The target is a DUF600 family protein from Xanthocytophaga, possibly a single domain of it.

Target sequence: MDKLEQTILEINTFVRKDLWQDFKILAFEYGSLKIIGSIDLSSNYTIEITFIATSFMEINYTWMTDTSKDMLMLASDEENLYLNAKYQIEEGYTLFKIIPEFFEEQEDFGFFVAAKDISFKTEKVYHFPPKSDTDL

Starting nanobody, numbered sequentially along the chain: EVQLVESGGGVVQPGGSLRLSCAASGSIYRPYKMAWYRQAPGKQRELVALISGLDKTNSADSVKGRFTISRVNAKDTVYLQMNSLRPEDTALYYCYMLQIYNGDFYYYWGQGTLVTVSS

Predicted complex (target, then binder):
């Protein structure tokens, strides 16, 4: 298993330990997309995932996750062929797929991020400073 | 805006049963998640049971097999059936709802309903 696949495995393993996980975009800074996840995003987040050197994204700002299965994976060969051709994704980027919890009538769609690398960290962080005043 | 109203708490002997309910009203957008949390004195609030936007359910290991969450979507109401109650289940039980509106999460908490299991 290569390093990229090992990182994906570790992320999925962490997320699947919880009964519940919701995700949102934290930031897009210096060419990298950061997303955060938690059982209770109203008070904290427990995982931060960074897509390093992101060149393409097709993703909701917020989403819910089914923690009974993997939520992160590499895009299939068919998805790579289609999306690379459609969006002119430069060679050297990996296409990642994120699977949200779908409404009953839809299957096999997801979010996509093209990036050169992926990293993550796990720790509980209370209060998102830019957004603390906007929670209802 | 969403309001959550819990009911069904009370005092019960060990081994007894209670059924909590939580009615959601207001501006409700589907799909949404609902859950029950509890907080005992001196402890942090903990997730007890959840029902997802696709009606998938799960519960914490400490209550698995004893507590069951269910939802009646036509009423926007969730229930927590609590069986085989133990003194350690004594807590304030909160209803929780999460929905997405305009791309953002909105979180709602009820005021809580007290469950006391006394020997």
């Amino acid at each position: 298993m290569d390093k990229l696949e090992q990182t994906i495995l570790e992320i999925n393993t962490f997320v699947r330990k919880d009964l519940w996980q919701d995700f949102k975009i934290l930031a897009f800074e210096y060419g990298s997309l950061k997303i955060i996840g938690s059982i209770d995003l109203s008070s904290n987040y427990t995982i931060e995932i960074t897509f390093i050197a992101t060149s393409f994204m097709e993703i909701n700002y917020t989403w819910m996750t089914d923690t009974s299965k993997d939520m992160l994976m590499l895009a299939s060969d068919e998805e790579n062929l289609y999306l690379n051709a459609k969006y002119q994704i430069e060679e050297g980027y990996t296409l990642f797929k994120i699977i949200p919890e779908f409404f009953e009538e839809q299957e096999d769609f997801g979010f996509f991020v093209a990036a050169k690398d992926i990293s993550f960290k796990t720790e509980k962080v209370y209060h998102f400073p830019p957004k603390s005043d906007t929670d209802l | 805006e969403v309001q959550l109203v819990e009911s069904g708490g009370g005092v019960v002997q060990p081994g007894g049963s209670l059924r909590l309910s939580c009615a959601a009203s207001g501006s409700i957008y589907r799909p949404y998640k609902m859950a029950w949390y509890r907080q005992a004195p001196g402890k942090q609030r903990e997730l007890v049971a959840l029902i997802s936007g696709l009606d998938k359910t799960n519960s914490a290991d400490s209550v698995k097999g004893r507590f069951t969450i269910s939802r009646v979507n036509a009423k926007d109401t969730v229930y927590l059936q609590m069986n085989s109650l133990r003194p350690e289940d004594t807590a304030l039980y909160y209803c929780y709802m999460l929905q997405i509106y305009n791309g953002d999460f909105y979180y709602y908490w009820g005021q809580g309903t007290l469950v006391t299991v006394s020997s």

All structures and outcomes here are computed predictions, untested by experiment.

The first mutant combines P31R, N102G and D104E. In the nanobody, P31 of CDR1 rests on target F103, while in CDR3 N102 has no steady partner and D104 meets target Y61 and forms a salt bridge with K131. The predicted effect is positive, and this becomes the template. R31 still lies against target F103, G102 remains free, and the new glutamate gives up the salt bridge. Nanobody I100 gains target T62 and W63, so CDR3 may sit better, but no single substitution can take the credit.

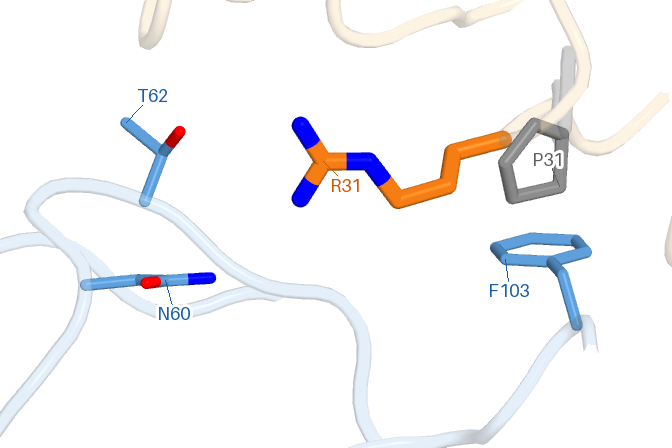
P31R near target N60, T62 and F103, with the old side chain gray, the new one orange and target residues blue. Dashes in these pictures mark polar contacts in a single prediction; the description keeps to bonds found in a majority of the models.

N58K changes a CDR2 asparagine that leans on target L19. The mutant is superior by the score and is carried forward. The lysine keeps L19, adds W20 and pairs with D66. It probably suits this spot because its hydrocarbon stem can cover hydrophobic residues while its amine reaches the acid.

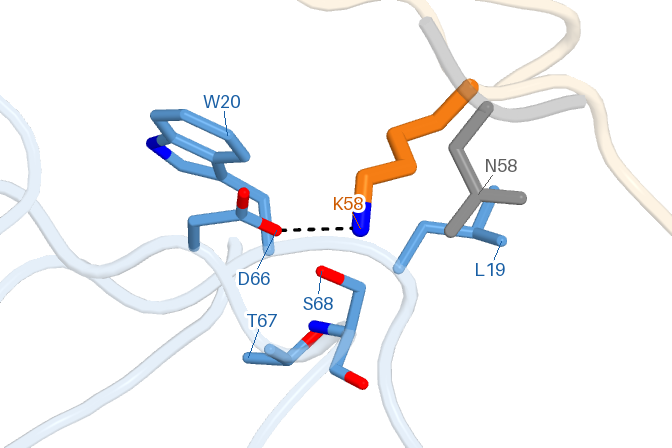
N58K with target L19, W20, D66, T67 and S68.

In CDR3, L98I replaces a leucine now lying against target D22. The predicted effect is negative, so the leucine stays. Isoleucine touches target W20 and M64, but nanobody R31 loses a hydrogen bond to the target's T62 backbone. Branching close to the main chain may be awkward here.

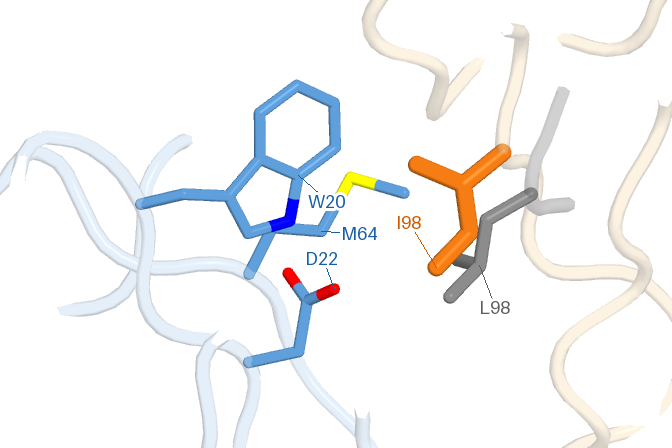
L98I with target W20, D22 and M64.

K56N, K58Y and I100T come together. Both CDR2 lysines form salt bridges with target D66, K56 also with target E104, and I100 covers target T62, W63 and M64. By the score, the mutant is far inferior. The model cannot place it reliably, leaving no contacts to interpret. Losing charge pairing and hydrophobic cover at once is a plausible cause.

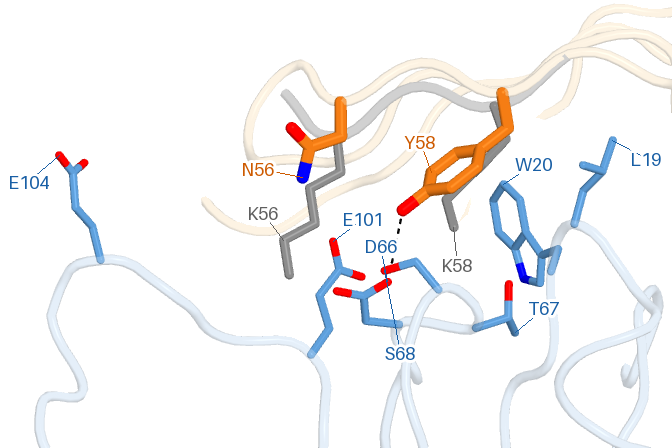
K58Y and K56N, shown with target L19, W20, D66, T67, S68, E101 and E104.

The next mutant carries K33R, L54R and K58N. K33 in CDR1 touches target W20, pairs with D22 and hydrogen-bonds to the I39 backbone; L54 in CDR2 meets target E101; K58 pairs with target D66. The predicted effect is negative. R33 pairs with both target D22 and E101, and R54 lies on target F102 and E104, but N58 retains only L19. Giving up the link to D66 may outweigh the additions.

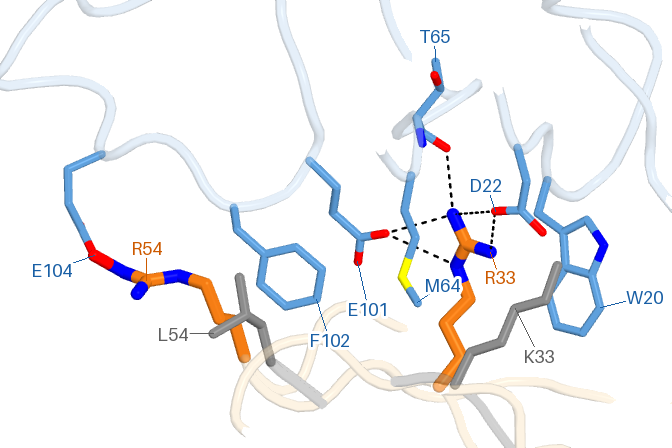
K33R and L54R among target W20, D22, M64, T65, E101, F102 and E104.

Y96R alters a tyrosine at the base of CDR3 that only grazes target D40 and S42. This mutant is inferior to the template by the score. The arginine forms a salt bridge with D40, yet nanobody L47 and S52 lose target I39 and W20, respectively. The new pair perhaps comes at the expense of the fit elsewhere.

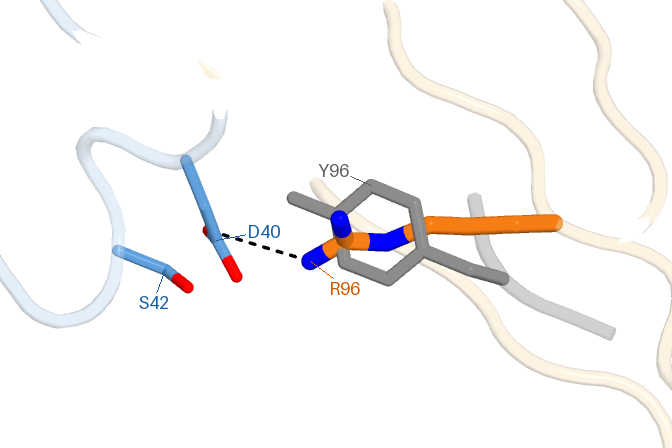
Y96R beside target D40 and S42.

S59D, G103S and F105L follow. S59 in CDR2 brushes target L19, G103 in CDR3 brushes Y61 and T62, and nanobody F105 spreads across target D22, F23, L41 and T62. The predicted effect is strongly negative. D59 stays marginal and S103 meets Y61, while L105 keeps only L41 and T62. The missing ring is a likely contributor, though this mutant does not isolate it.

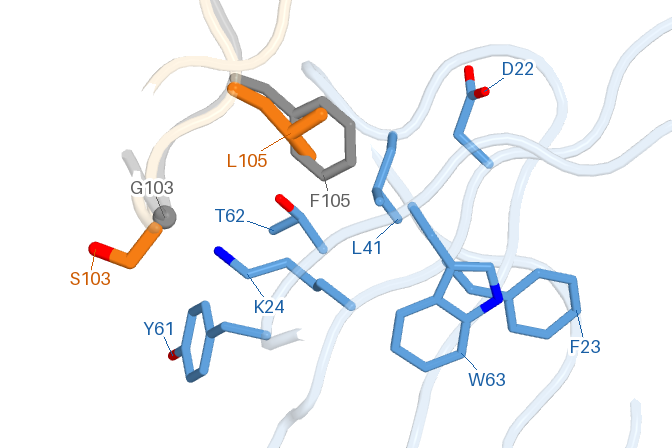
F105L and G103S with target D22, F23, K24, L41, Y61, T62 and W63.

L98A returns to the leucine beside target D22. Here the predicted effect is positive, and the mutant becomes the template. Alanine hardly reaches target M64, but nanobody K33 and F105 now both settle on that methionine. Given the isoleucine result, a small side chain seems to help by leaving its neighbors room.

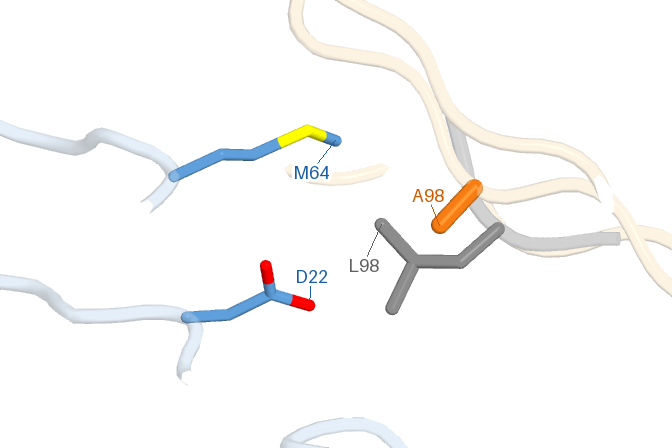
L98A with target D22 and M64.

R31P, L50F and S52I are tried together. R31 hydrogen-bonds to the target's T62 backbone, L50 and S52 in CDR2 both touch target W20, and S52 hydrogen-bonds to E101. The result is far inferior by the score. Neither proline nor isoleucine keeps those bonds, I52 meets target F103, and F50 covers L19 and W20. The larger ring may displace CDR2, but the causes cannot be separated.

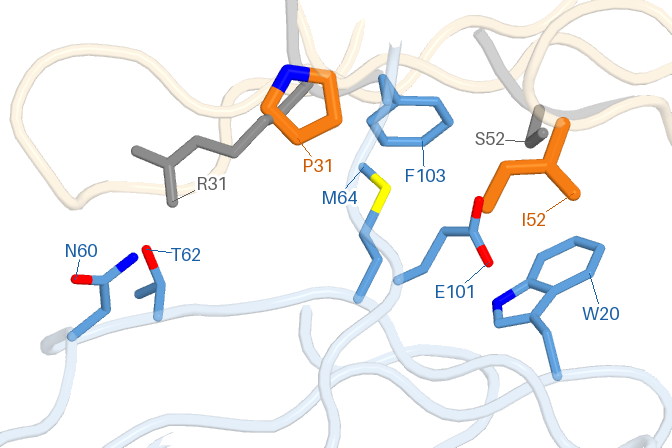
R31P and S52I with target W20, N60, T62, M64, E101 and F103.

I100N acts alone on the isoleucine covering target T62, W63 and M64. The predicted effect is negative and large. Asparagine hydrogen-bonds to T62 but lets go of W63 and M64. A polar bond is apparently a poor exchange for hydrophobic packing on this strand.

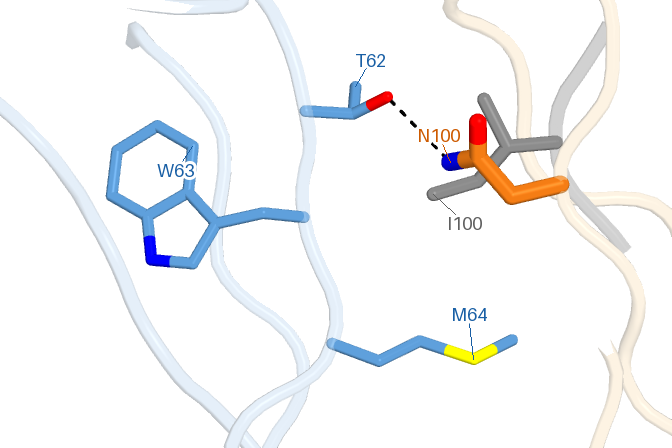
I100N against target T62, W63 and M64.

Next come R30Y, L50Q and L54E. R30 in CDR1 has no stable contact, L50 rests on target W20, and L54 on target E101 and F102. The score makes this mutant far inferior. Y30 and E54 touch F102, and Q50 stays on W20. A carboxylate near acidic E101 and an amide against tryptophan could both be costly.

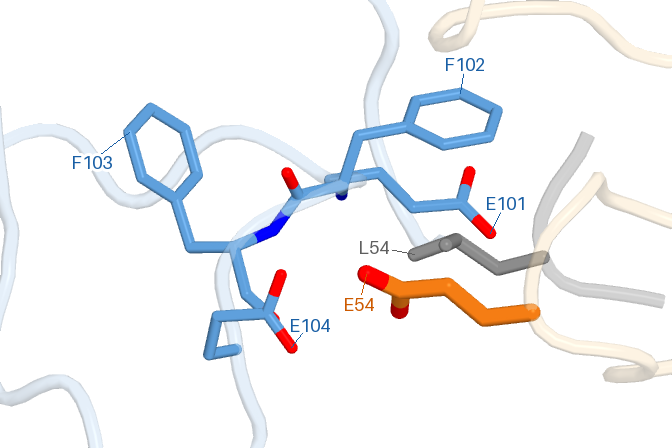
L54E near target E101, F102, F103 and E104.

R31Q tests the arginine bonded to the target's T62 backbone. The predicted effect is neutral, and the template keeps R31. Glutamine loses the bond and merely skims target M64, which suggests the bond contributes little.

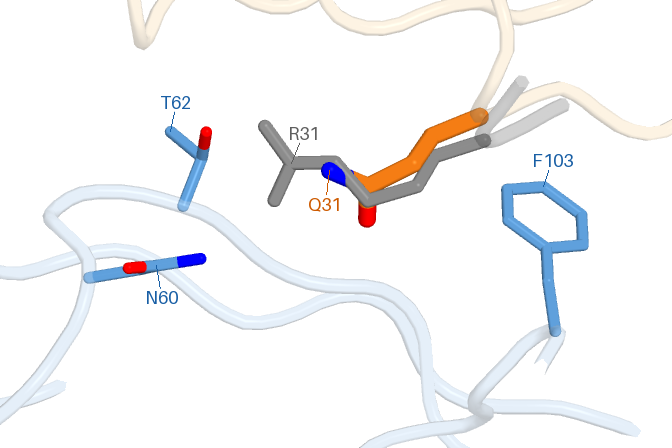
R31Q with target N60, T62 and F103.

L50P, S52I and L54G remodel CDR2, where L50 and S52 touch target W20, S52 bonds to E101, and L54 meets E101 and F102. By the score the mutant is about level with the template, which is retained. P50 covers target L19 and W20, I52 lies on W20 and E101, and G54 contacts nothing steadily. Nanobody A35 and L47 also reach W20, perhaps compensating. The serine's hydrogen bond thus appears dispensable, at least in this combination.

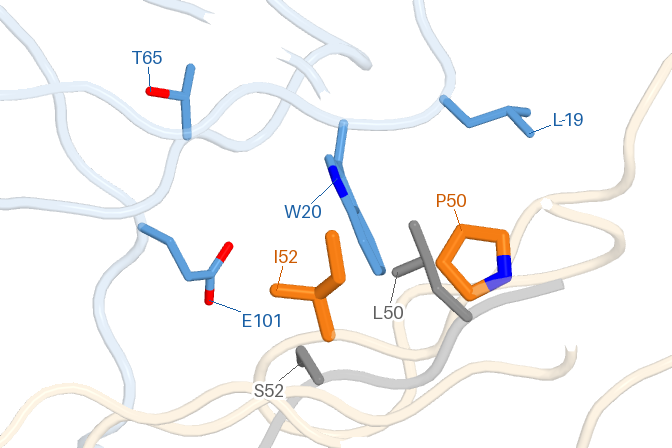
S52I and L50P with target L19, W20, T65 and E101.

R31L, L50V and I100M replace residues on the target's T62 backbone, on W20, and on the T62 to M64 stretch, respectively. The predicted effect is sharply negative. V50 covers target L19 and W20, but L31 has no steady partner, M100 makes only glancing contacts, and nanobody K58 loses its salt bridge with target D66. Hydrophobicity alone may not suffice at position 100.

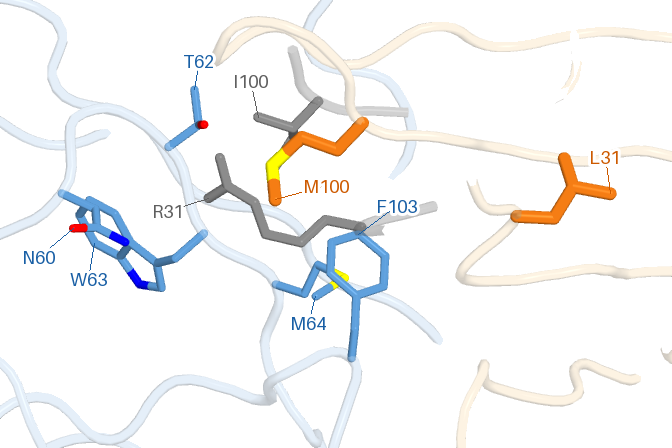
I100M and R31L with target N60, T62, W63, M64 and F103.

F105R exchanges the CDR3 ring that lies across target D22, L41, T62 and M64. It is far inferior by the score. Arginine adds a salt bridge with D22 and a hydrogen bond to T62, but loses M64. As with leucine, the likely problem is that it cannot fill the site the way a flat aromatic ring does.

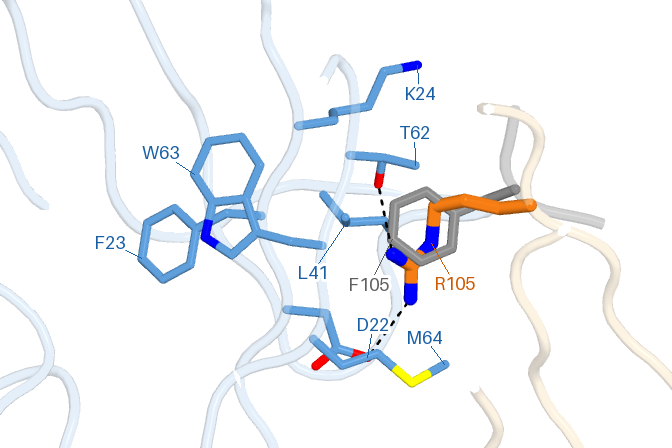
F105R amid target D22, F23, K24, L41, T62, W63 and M64.

K58N, now alone, removes the lysine that pairs with target D66, touches L19 and bonds to its backbone. The predicted effect is negative. Asparagine preserves both interactions with L19 but not the salt bridge, pointing to that charge pair as the lysine's main advantage.

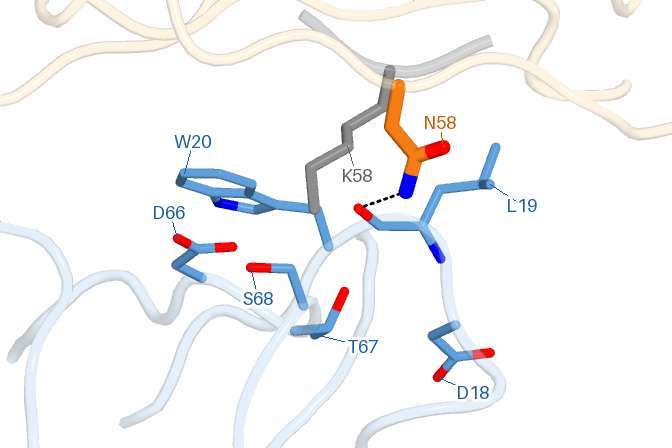
K58N with target D18, L19, W20, D66, T67 and S68.

Y96R, I100V and Y107W all fall in CDR3. Y96 now hydrogen-bonds to target D40, I100 covers T62 to M64, and Y107 rests on target L41 and S42. This mutant is far inferior by the score. R96 pairs with D40, V100 scarcely reaches T62 and M64, and W107 keeps only S42. The arginine was unfavorable alone, and thinner packing probably adds to the cost.

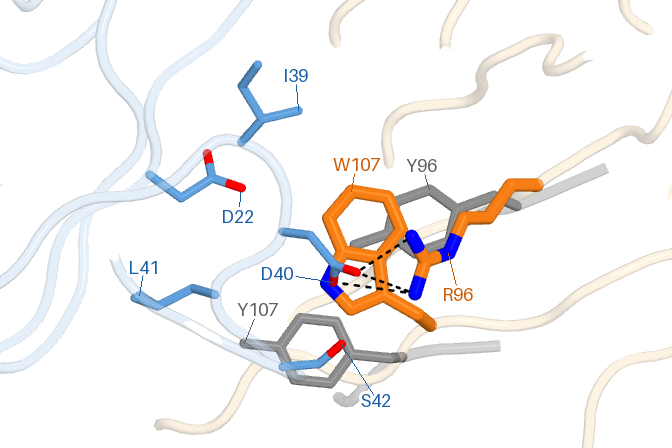
Y107W and Y96R with target D22, I39, D40, L41 and S42.

The best design is the template carrying P31R, N58K, L98A, N102G and D104E. It is far superior to the starting nanobody by the score, and its interface is modelled with confidence.

Final sequence: EVQLVESGGGVVQPGGSLRLSCAASGSIYRRYKMAWYRQAPGKQRELVALISGLDKTKSADSVKGRFTISRVNAKDTVYLQMNSLRPEDTALYYCYMAQIYGGEFYYYWGQGTLVTVSS

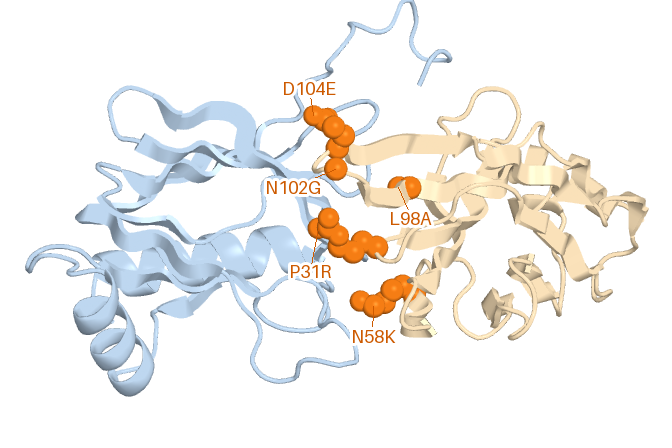
The final complex, with the target pale blue, the nanobody pale orange and side chains that differ from the start as orange spheres.

The predictions favor a binder that covers the target's hydrophobic patches and pairs with the acids beside them. In CDR3, they favor isoleucine at 100 on target T62 to M64, phenylalanine at 105 across target D22, L41, T62 and M64, and a small residue at 98. Lysine at 58 is preferred for reaching target D66. Nanobody K56 also pairs with D66, K33 with D22, and L47 and L50 cover target L19 and W20, though none of these is tested alone. Position 31 accepts glutamine, and positions 50, 52 and 54 tolerate some joint change. The predictions argue against isoleucine at 98 and against trading the side chains at 96, 100 or 105 for polar or charged ones, even when a new hydrogen bond or salt bridge results.